User: The target is a YbjN domain-containing protein from Coprothermobacter, possibly just one domain of it. The binder is a 63-residue minibinder.
Target sequence: MVTPGIINEYLRILNLQFQFNGFQWDIPFHQDNVEINLVLTLSRDFLRFEVPLMAEEKVSSELLNQLFEMNYRIAMAKFAMADDGMVRLVCDFPTVNMSFEEFQVSMQIVVSAAFDFIPQIRAIKAKPIGFEIPKNPKNQIM
Starting binder, the first baseline: NLTKEQVISVYLRILAKQKAVLKDKKEAGEMDAEDADFEIEQVEDAQDYARDLRDEVREENRQ

This is the structural model for those sequences.
């Protein structure tokens, strides 16, 4: 069974700085002048990885069509509009017998995708919501 | 550090678990059957792609 204590241990093994508020983990990353905040939420069946990308009102209809098309083609990862008005990249990974190796790879998939996609979105249009992402250890990307 | 082949193999294992969870949710009625079938098909397509990629990586490593 995956518990918050296990997630904390995995994050410590990866030498990642994070904040846990009893509900969600916030894990900031920085690469090539791009900053993201990875949010983890643990449920019984899934560990949810979310990366906020941009405010909904700043998404052009062309970008929205692209996001819709990508949702059709991508397994396990979806672009979604949350109730808070943010467009997010969301991935749910199964918790059943989740190993450290699987946690590590899941994180690599989501963070790598976020860094690949965010510059394209942000170069086209909108300023991010004005939050600060603390300086981070780099995640290893294969 | 994981090699490219190892990352792909781990990803395939994750996809297999995802498919199993989706099938269980469908059978339990915890998810709409059509939505579950669509998501399962997406996972199966990803598995096919990842298997092909792993075969390519294995062939390159034999050089």
């Amino acid at each position: 069974m995956v518990t918050p204590g296990i997630i904390n241990e995995y994050l410590r093994i990866l030498n990642l700085q994070f904040q846990f508020n009893g509900f969600q983990w916030d894990i900031p990353f920085h690469q090539d002048n791009v900053e993201i905040n990875l949010v983890l939420t643990l449920s019984r069946d899934f560990l949810r990885f979310e990366v906020p990308l941009m405010a909904e009102e700043k998404v052009s209809s062309e970008l929205l069509n692209q996001l819709f098309e990508m949702n059709y083609r991508i397994a396990m990862a979806k672009f979604a509009m949350a109730d808070d008005g943010m467009v997010r990249l969301v991935c749910d990974f199964p918790t059943v017998n989740m190993s450290f190796e699987e946690f590590q790879v899941s994180m690599q998939i989501v963070v790598s995708a976020a860094f690949d996609f965010i510059p394209q979105i942000r170069a086209i249009k909108a300023k991010p919501i004005g939050f600060e992402i603390p300086k981070n250890p780099k995640n290893q990307i294969m | 550090n994981l090699t490219k082949e190892q990352v792909i193999s781990v990803y395939l294992r994750i996809l297999a678990k995802q498919k199993a969870v989706l099938k269980d949710k469908k059978e339990a009625g915890e998810m709409d059957a059509e939505d579950a079938d669509f998501e399962i098909e997406q996972v199966e397509d990803a598995q096919d792609y990842a298997r092909d990629l792993r075969d390519e990586v294995r062939e390159e490593n034999r050089q």
Where does the binder sit?

Expert: Mostly along one face of the target, through the binder's first helix. That face combines a helix bearing E101, E102, V105 and I109, strand residues F46, F93 and P94, and loop residues D45, M76, V96 and N97. It is a greasy surface edged with acids. The binder's second helix adds a little near target Y72. All structures and outcomes here are computed, not measured, so real binding could turn out differently.

User: Take L15P with K25L, both in helix 1. In the baseline, L15 packs against target M76 and K25 pairs with the acid D45.

Expert: This step ranks lower, and the baseline stays. The model no longer places the binder reliably, so there are no new contacts to read. Proline tends to break helices, and leucine cannot pair with an acid; either could contribute.

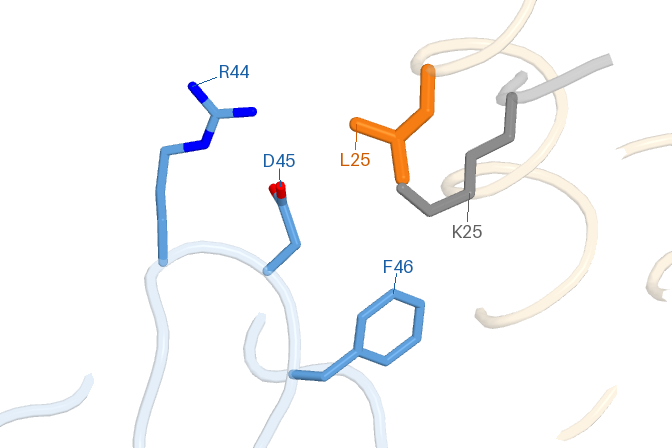
Binder K25L beside target R44, D45 and F46, with the old side chain gray, the new one orange and the target's residues blue. Here and below, any dashes link polar atoms that lie close in one sampled model; the text follows the consensus of the predictions, so the two can differ.

User: What about R13H, L15K and V21I? R13 forms salt bridges with target E101 and E102, L15 covers M76, and V21 rests on F46.

Expert: The trio is predicted to bind worse, so the baseline is unchanged. Again the pose is too uncertain to interpret. One plausible cost is the lysine at 15, which puts a charge where a greasy side chain met M76, but the step cannot separate the three mutations.

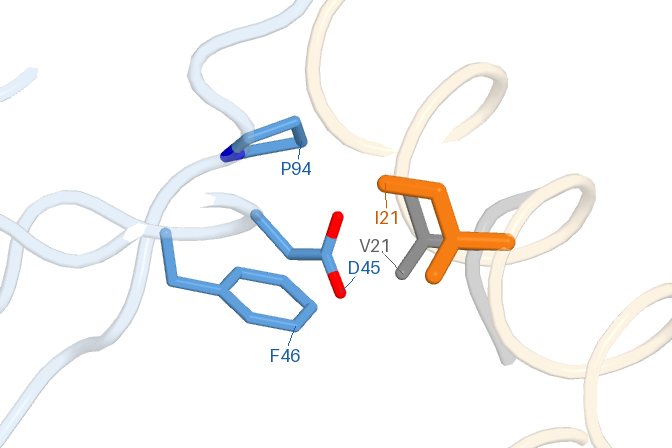
Binder V21I near target D45, F46 and P94.

User: Next, L2Y and Q42N. L2, in the loop before helix 1, packs on target E101; Q42, in helix 2, hydrogen-bonds through its side chain to the backbone of Y72.

Expert: This one comes out level with the baseline, which is kept. Y2 reaches E101, Q104 and V105 and hydrogen-bonds with Q104, while N42 loses the Y72 bond and only grazes A75. Perhaps the gain at one end offsets the loss at the other, asparagine being the shorter side chain.

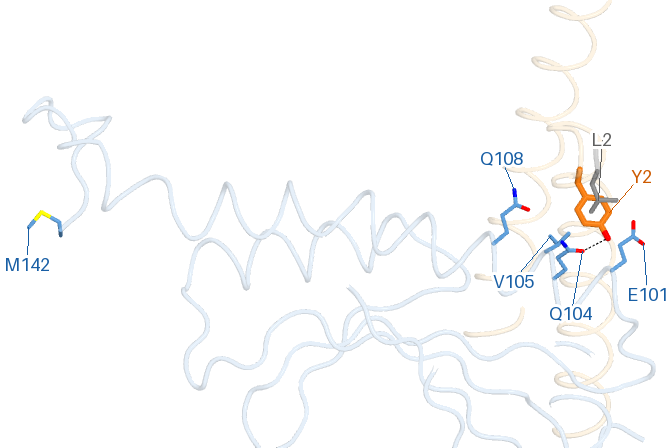
Binder L2Y with target E101, Q104, V105, Q108 and M142.

User: And L2E, V10R and F38I? L2 touches E101, V10 packs against E101, E102 and V105, and F38 in helix 2 lies on Y72.

Expert: No real change in rank, so the baseline stands. The binder adopts a different pose: R10 packs on E101 and forms a salt bridge with it, but E2 and I38 make no lasting contact. The new charge pair suits an acidic patch, and may make up for the contacts given away.

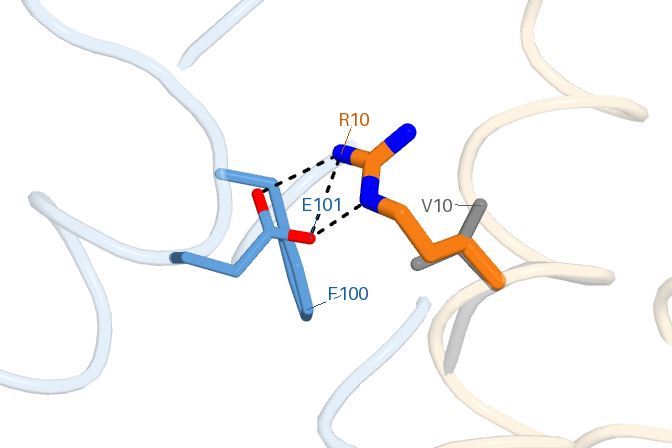
Binder V10R near target F100 and E101, with the old binder laid onto the new pose.

User: Now K25R with Q42R. K25 pairs with target D45, and Q42 bonds to the backbone of Y72.

Expert: The pair ranks higher and becomes the new baseline. The contacts don't readily explain why. R42 packs on A75 and V7 gains V105, yet R25 holds nothing steadily, R13 loses its salt bridge with E101, and Q18 leaves F46.

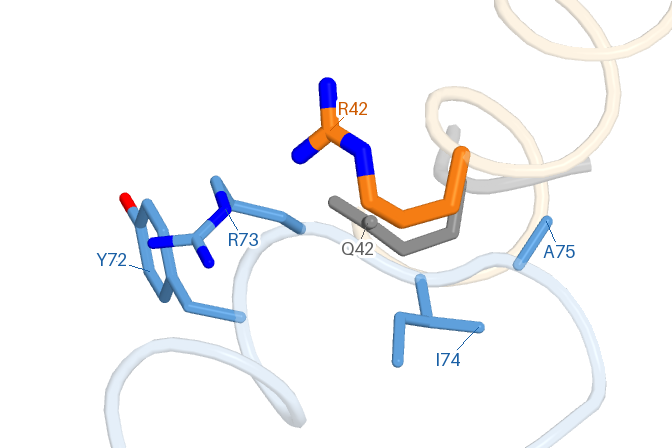
Binder Q42R with target Y72, R73, I74 and A75.

User: From that baseline, try I14S, Q18W and V21M. I14 sits against target M76, F93, E102 and V105; Q18 packs on M76 and P94; V21 also packs on P94.

Expert: It ranks far lower, and the baseline stays. No dependable pose emerges. Small, polar serine would leave much of I14's greasy contact unfilled, though the large tryptophan or the methionine may share the blame.

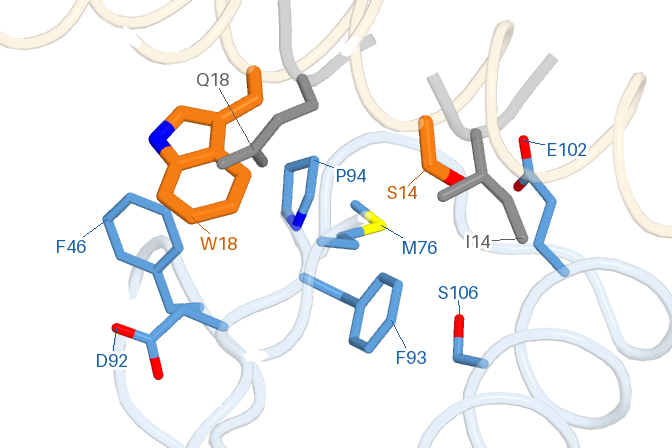
Binder I14S and Q18W among target F46, M76, D92, F93, P94, E102 and S106.

User: K17I, Q18N and E39D? K17 packs on target P94, hydrogen-bonds to the backbone of V96 and N97, and pairs with E102. Q18 lies on M76 and P94, and E39 in helix 2 pairs with K78.

Expert: Together they are expected to hurt badly, and the baseline is kept. The modelled placement is unreliable. Isoleucine can supply neither the charge nor the hydrogen bonds of K17, a likely but unisolated cause.

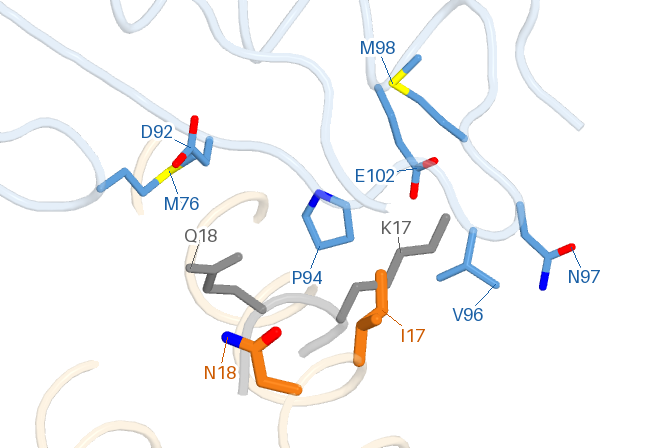
Binder K17I and Q18N with target M76, D92, P94, V96, N97, M98 and E102.

User: Consider Y11M and V43I. Y11 packs on target I109, while V43 in helix 2 only grazes A75.

Expert: This step ranks lower, leaving the baseline in place. The pose shifts: M11 touches both M76 and I109, and I43 touches nothing steadily. R13 regains a salt bridge with E101, and Q18 and R42 gain hydrogen bonds to the backbones of D92 and N71. Those gains run against the result, so the contacts leave it unexplained.

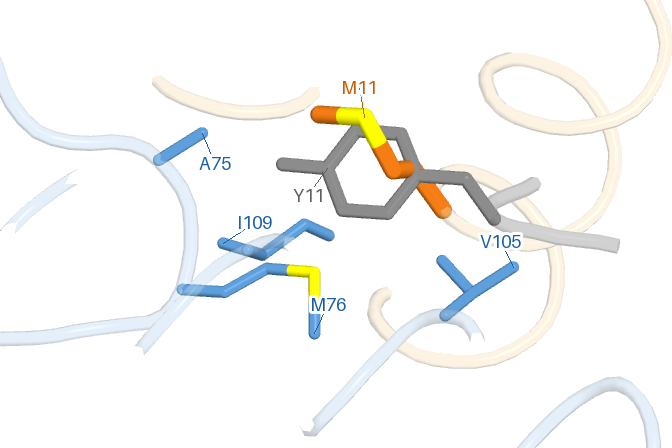
Binder Y11M with target A75, M76, V105 and I109.

User: How do I14W, K17R and V43R fare? I14 fills the area around target M76, F93, E102 and V105, K17 bonds to V96, N97 and E102, and V43 is at the edge near A75.

Expert: Much worse, by prediction, so the baseline holds. The model finds no pose worth trusting. Tryptophan may simply be too big for the space isoleucine occupies, but three mutations moved at once.

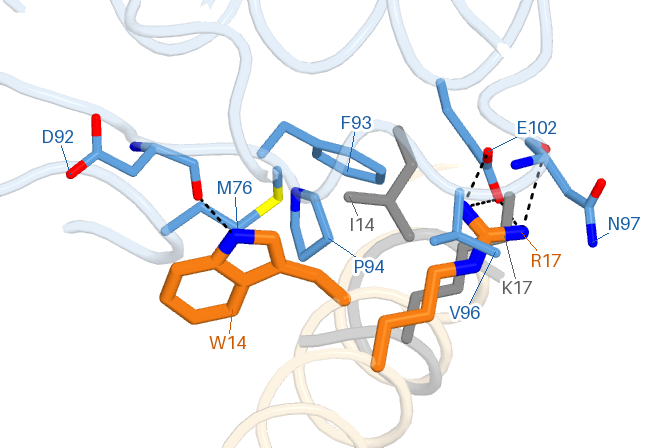
Binder I14W and K17R among target M76, D92, F93, P94, V96, N97 and E102.

User: I14H with F38A? I14's neighbours are the same, and F38 packs on target Y72.

Expert: The pair is predicted to bind worse, and the baseline remains. Its pose is uncertain as well. Histidine is more polar than isoleucine, and alanine is much smaller than phenylalanine, so both probably give up greasy contact.

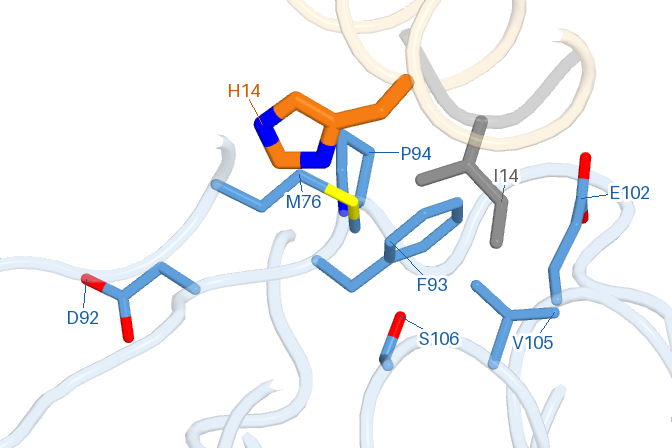
Binder I14H with target M76, D92, F93, P94, E102, V105 and S106.

User: Then Q18S and V21I. Q18 packs on target M76 and P94, and V21 on P94.

Expert: This step is expected to help, and it becomes the baseline. S18 makes only light contact with F46, M76 and P94, but I21 covers D45, F46 and P94. I14 also gains P94, K17 gains V96, and R25 now pairs with D45. The slightly larger I21 plausibly fills the greasy surface better, though the smaller S18 may matter too.

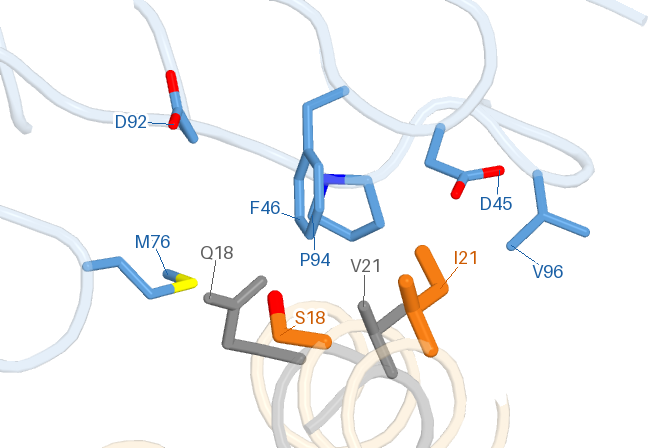
Binder V21I and Q18S with target D45, F46, M76, D92, P94 and V96.

User: On this baseline, what do L2F and R42Y do? L2 packs on target E101. R42 now packs on R73 and hydrogen-bonds to the backbone of N71, Y72 and I74.

Expert: They rank lower, so the baseline doesn't move. F2 spreads over E101, Q104 and V105, and Y49 gains A75, but Y42 has only loose contacts from N71 to K78. Elsewhere, R13 loses E102, I14 loses V105 and F38 loses Y72. Losing arginine's hydrogen bonds is a reasonable suspect.

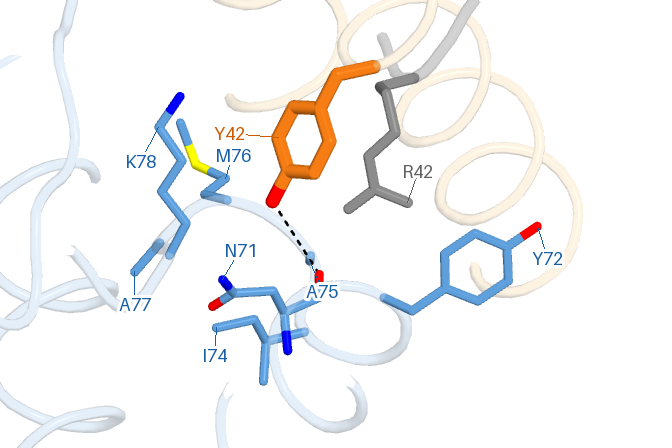
Binder R42Y, from the step with L2F, near target N71, Y72, I74, A75, M76, A77 and K78.

User: And L2K with R42Y, starting from the same contacts?

Expert: Also predicted to bind worse; the baseline stays. K2 packs on E101 and V105 and hydrogen-bonds with Q104. Y42 keeps one backbone bond, to I74, and packs on K78. Y11 and L53 gain I141, while I14 again loses V105 and F38 loses Y72. R42Y is common to both steps, which points towards it without proving it.

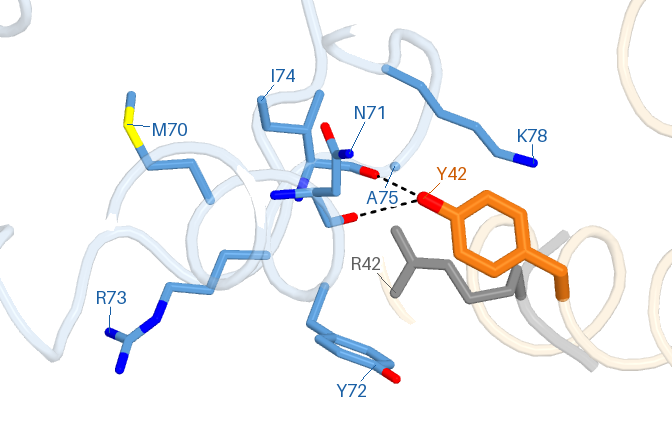
Binder R42Y, from the step with L2K, near target M70, N71, Y72, R73, I74, A75 and K78.

User: V10I, Y11T and A46D? V10 packs on target E101, E102 and V105, Y11 on I109, and A46 in helix 2 barely meets A75.

Expert: The trio ranks higher and is carried forward as the baseline. I10 keeps all three of V10's partners, T11 turns up against M76, and D46 packs on A75 and hydrogen-bonds to the backbone of M76. L2, I14 and F38 each lose a contact. The new polar bond from D46 is one likely benefit, but the mutations are not separated.

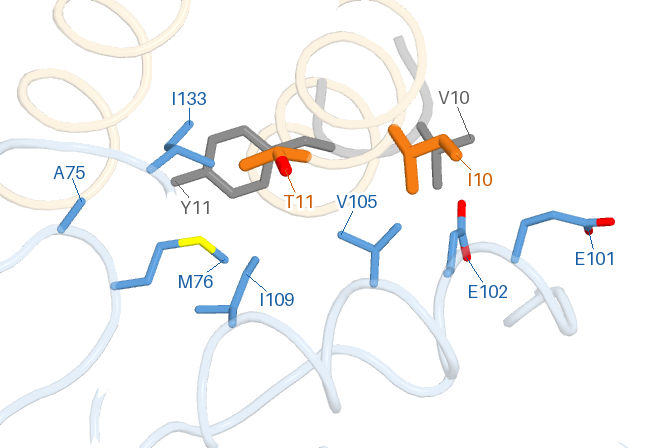
Binder V10I and Y11T with target A75, M76, E101, E102, V105, I109 and I133.

User: Next come K17L and E30A. K17 packs on target P94 and V96, bonds to the backbone of V96 and N97, and pairs with E102; E30, in the loop between helices, pairs with R44.

Expert: A large drop in rank, and the baseline is kept. The pose can't be relied on. Both mutations remove a charge that had an opposite partner on the target, which probably costs binding.

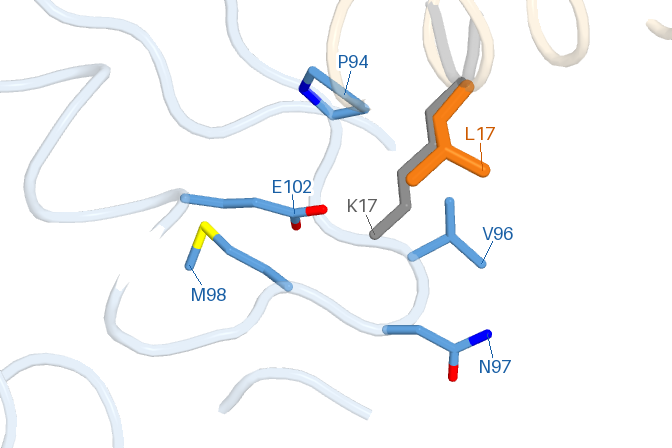
Binder K17L near target P94, V96, N97, M98 and E102, laid onto the earlier design's pose.

User: K17R and E39I? K17 has those same partners, and E39 pairs with target K78.

Expert: This step too ranks far lower, so the baseline stays. R17 holds on to P94, V96, N97 and the E102 salt bridge, with a backbone bond to V96 only. I39 touches nothing steadily. R13, S18 and I21 gain contacts, and R25 loses F46. Losing the E39–K78 charge pair may hurt, but the contacts hardly account for so large a fall.

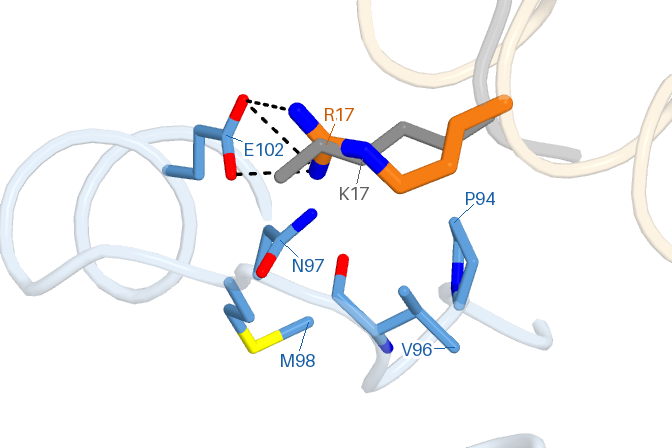
Binder K17R with target P94, V96, N97, M98 and E102.

User: A50F alone? A50 lies in helix 2 and has no steady contact with the target.

Expert: It is predicted to bind better and becomes the baseline. F50 packs on A75 and M76, and D46 now packs on M76 as well. Since this mutation stands alone, the gain is its own, probably because a large aromatic side chain covers greasy surface that alanine cannot reach.

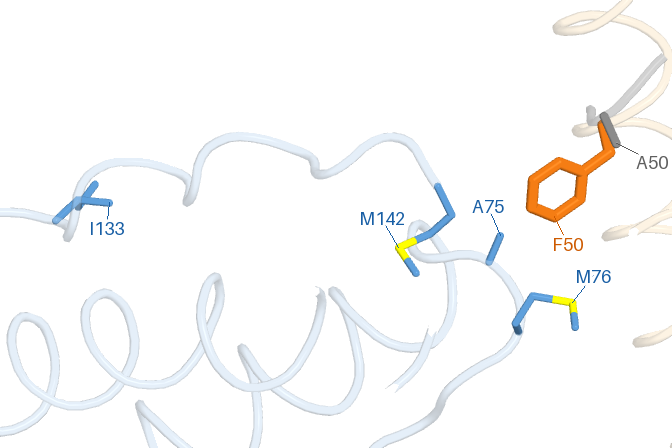
Binder A50F with target A75, M76, I133 and M142.

User: What of S18A with Y49E? S18 lightly touches target F46, D92 and P94, and Y49 packs on A75.

Expert: They rank lower, and the baseline is unchanged. A18 packs on P94, but E49 scarcely meets A75 and D46 loses M76. Swapping an aromatic for a charged side chain beside A75 is the likelier harm.

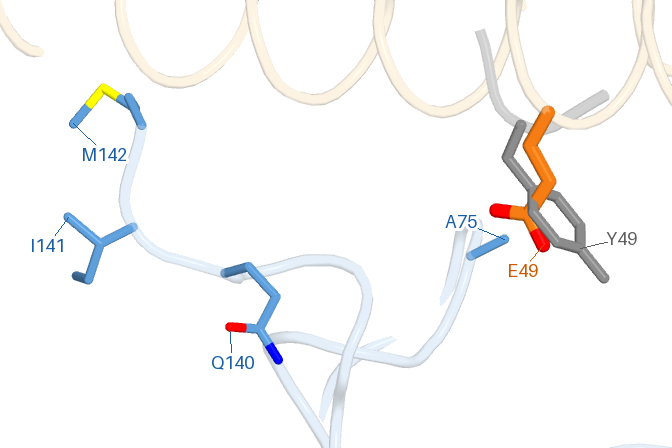
Binder Y49E with target A75, Q140, I141 and M142.

User: And I10W with E30Y? I10 packs on target E101, E102 and V105, and E30 pairs with R44.

Expert: The prediction is far worse, so the baseline stands. W10 meets the same three residues, yet Y30 finds no steady partner and R25 no longer packs on D45. The lost E30–R44 charge pair fits the fall, though tryptophan's bulk may add to it.

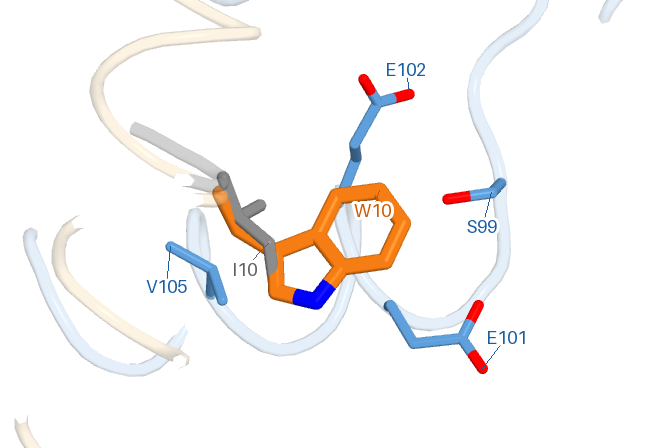
Binder I10W with target S99, E101, E102 and V105.

User: So which design is best overall?

Expert: The one from the A50F step, which ranks far higher than the start. It carries V10I, Y11T, Q18S, V21I, K25R, Q42R, A46D and A50F.
Best design: NLTKEQVISITLRILAKSKAILKDRKEAGEMDAEDADFEIERVEDDQDYFRDLRDEVREENRQ

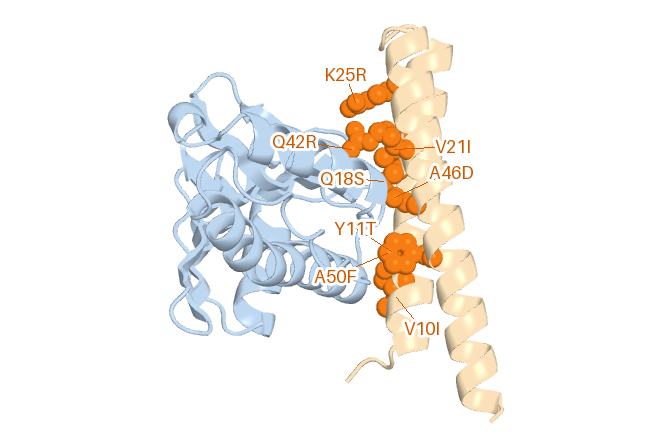
The whole final complex, with the target pale blue, the binder pale orange, and the side chains that differ from the start shown as orange spheres.

User: What does this target want from a binder?

Expert: The predictions favor a greasy stripe along helix 1, framed by well-placed charges. Position 14 seems to need a mid-sized greasy side chain against F93, P94 and E102: serine, tryptophan and histidine all appear in lowered designs, always with other mutations. Isoleucine serves at 10 and 21, beside V105 and P94 respectively, and L15 suits M76.

Lysine looks best at 17, where it meets P94, E102 and the backbone of V96 and N97. Isoleucine, leucine and even arginine there all come with large drops, though never alone. An acid at 30 answers R44, and a base at 25 can answer D45. E39 is best left alone, since both replacements coincide with large drops, but K17 changes each time too.

On helix 2, the clearest lesson is phenylalanine at 50 over A75 and M76. Aspartate at 46 and tyrosine at 49 appear to support it, and arginine at 42 looks safer than tyrosine. Position 2 seems more forgiving, as tyrosine and glutamate there come in designs that hold level.

What to avoid, then, is proline within helix 1, polar or oversized side chains at 14, and the loss of a charge that already has a partner. Where mutations came together, treat these as leads to test one at a time.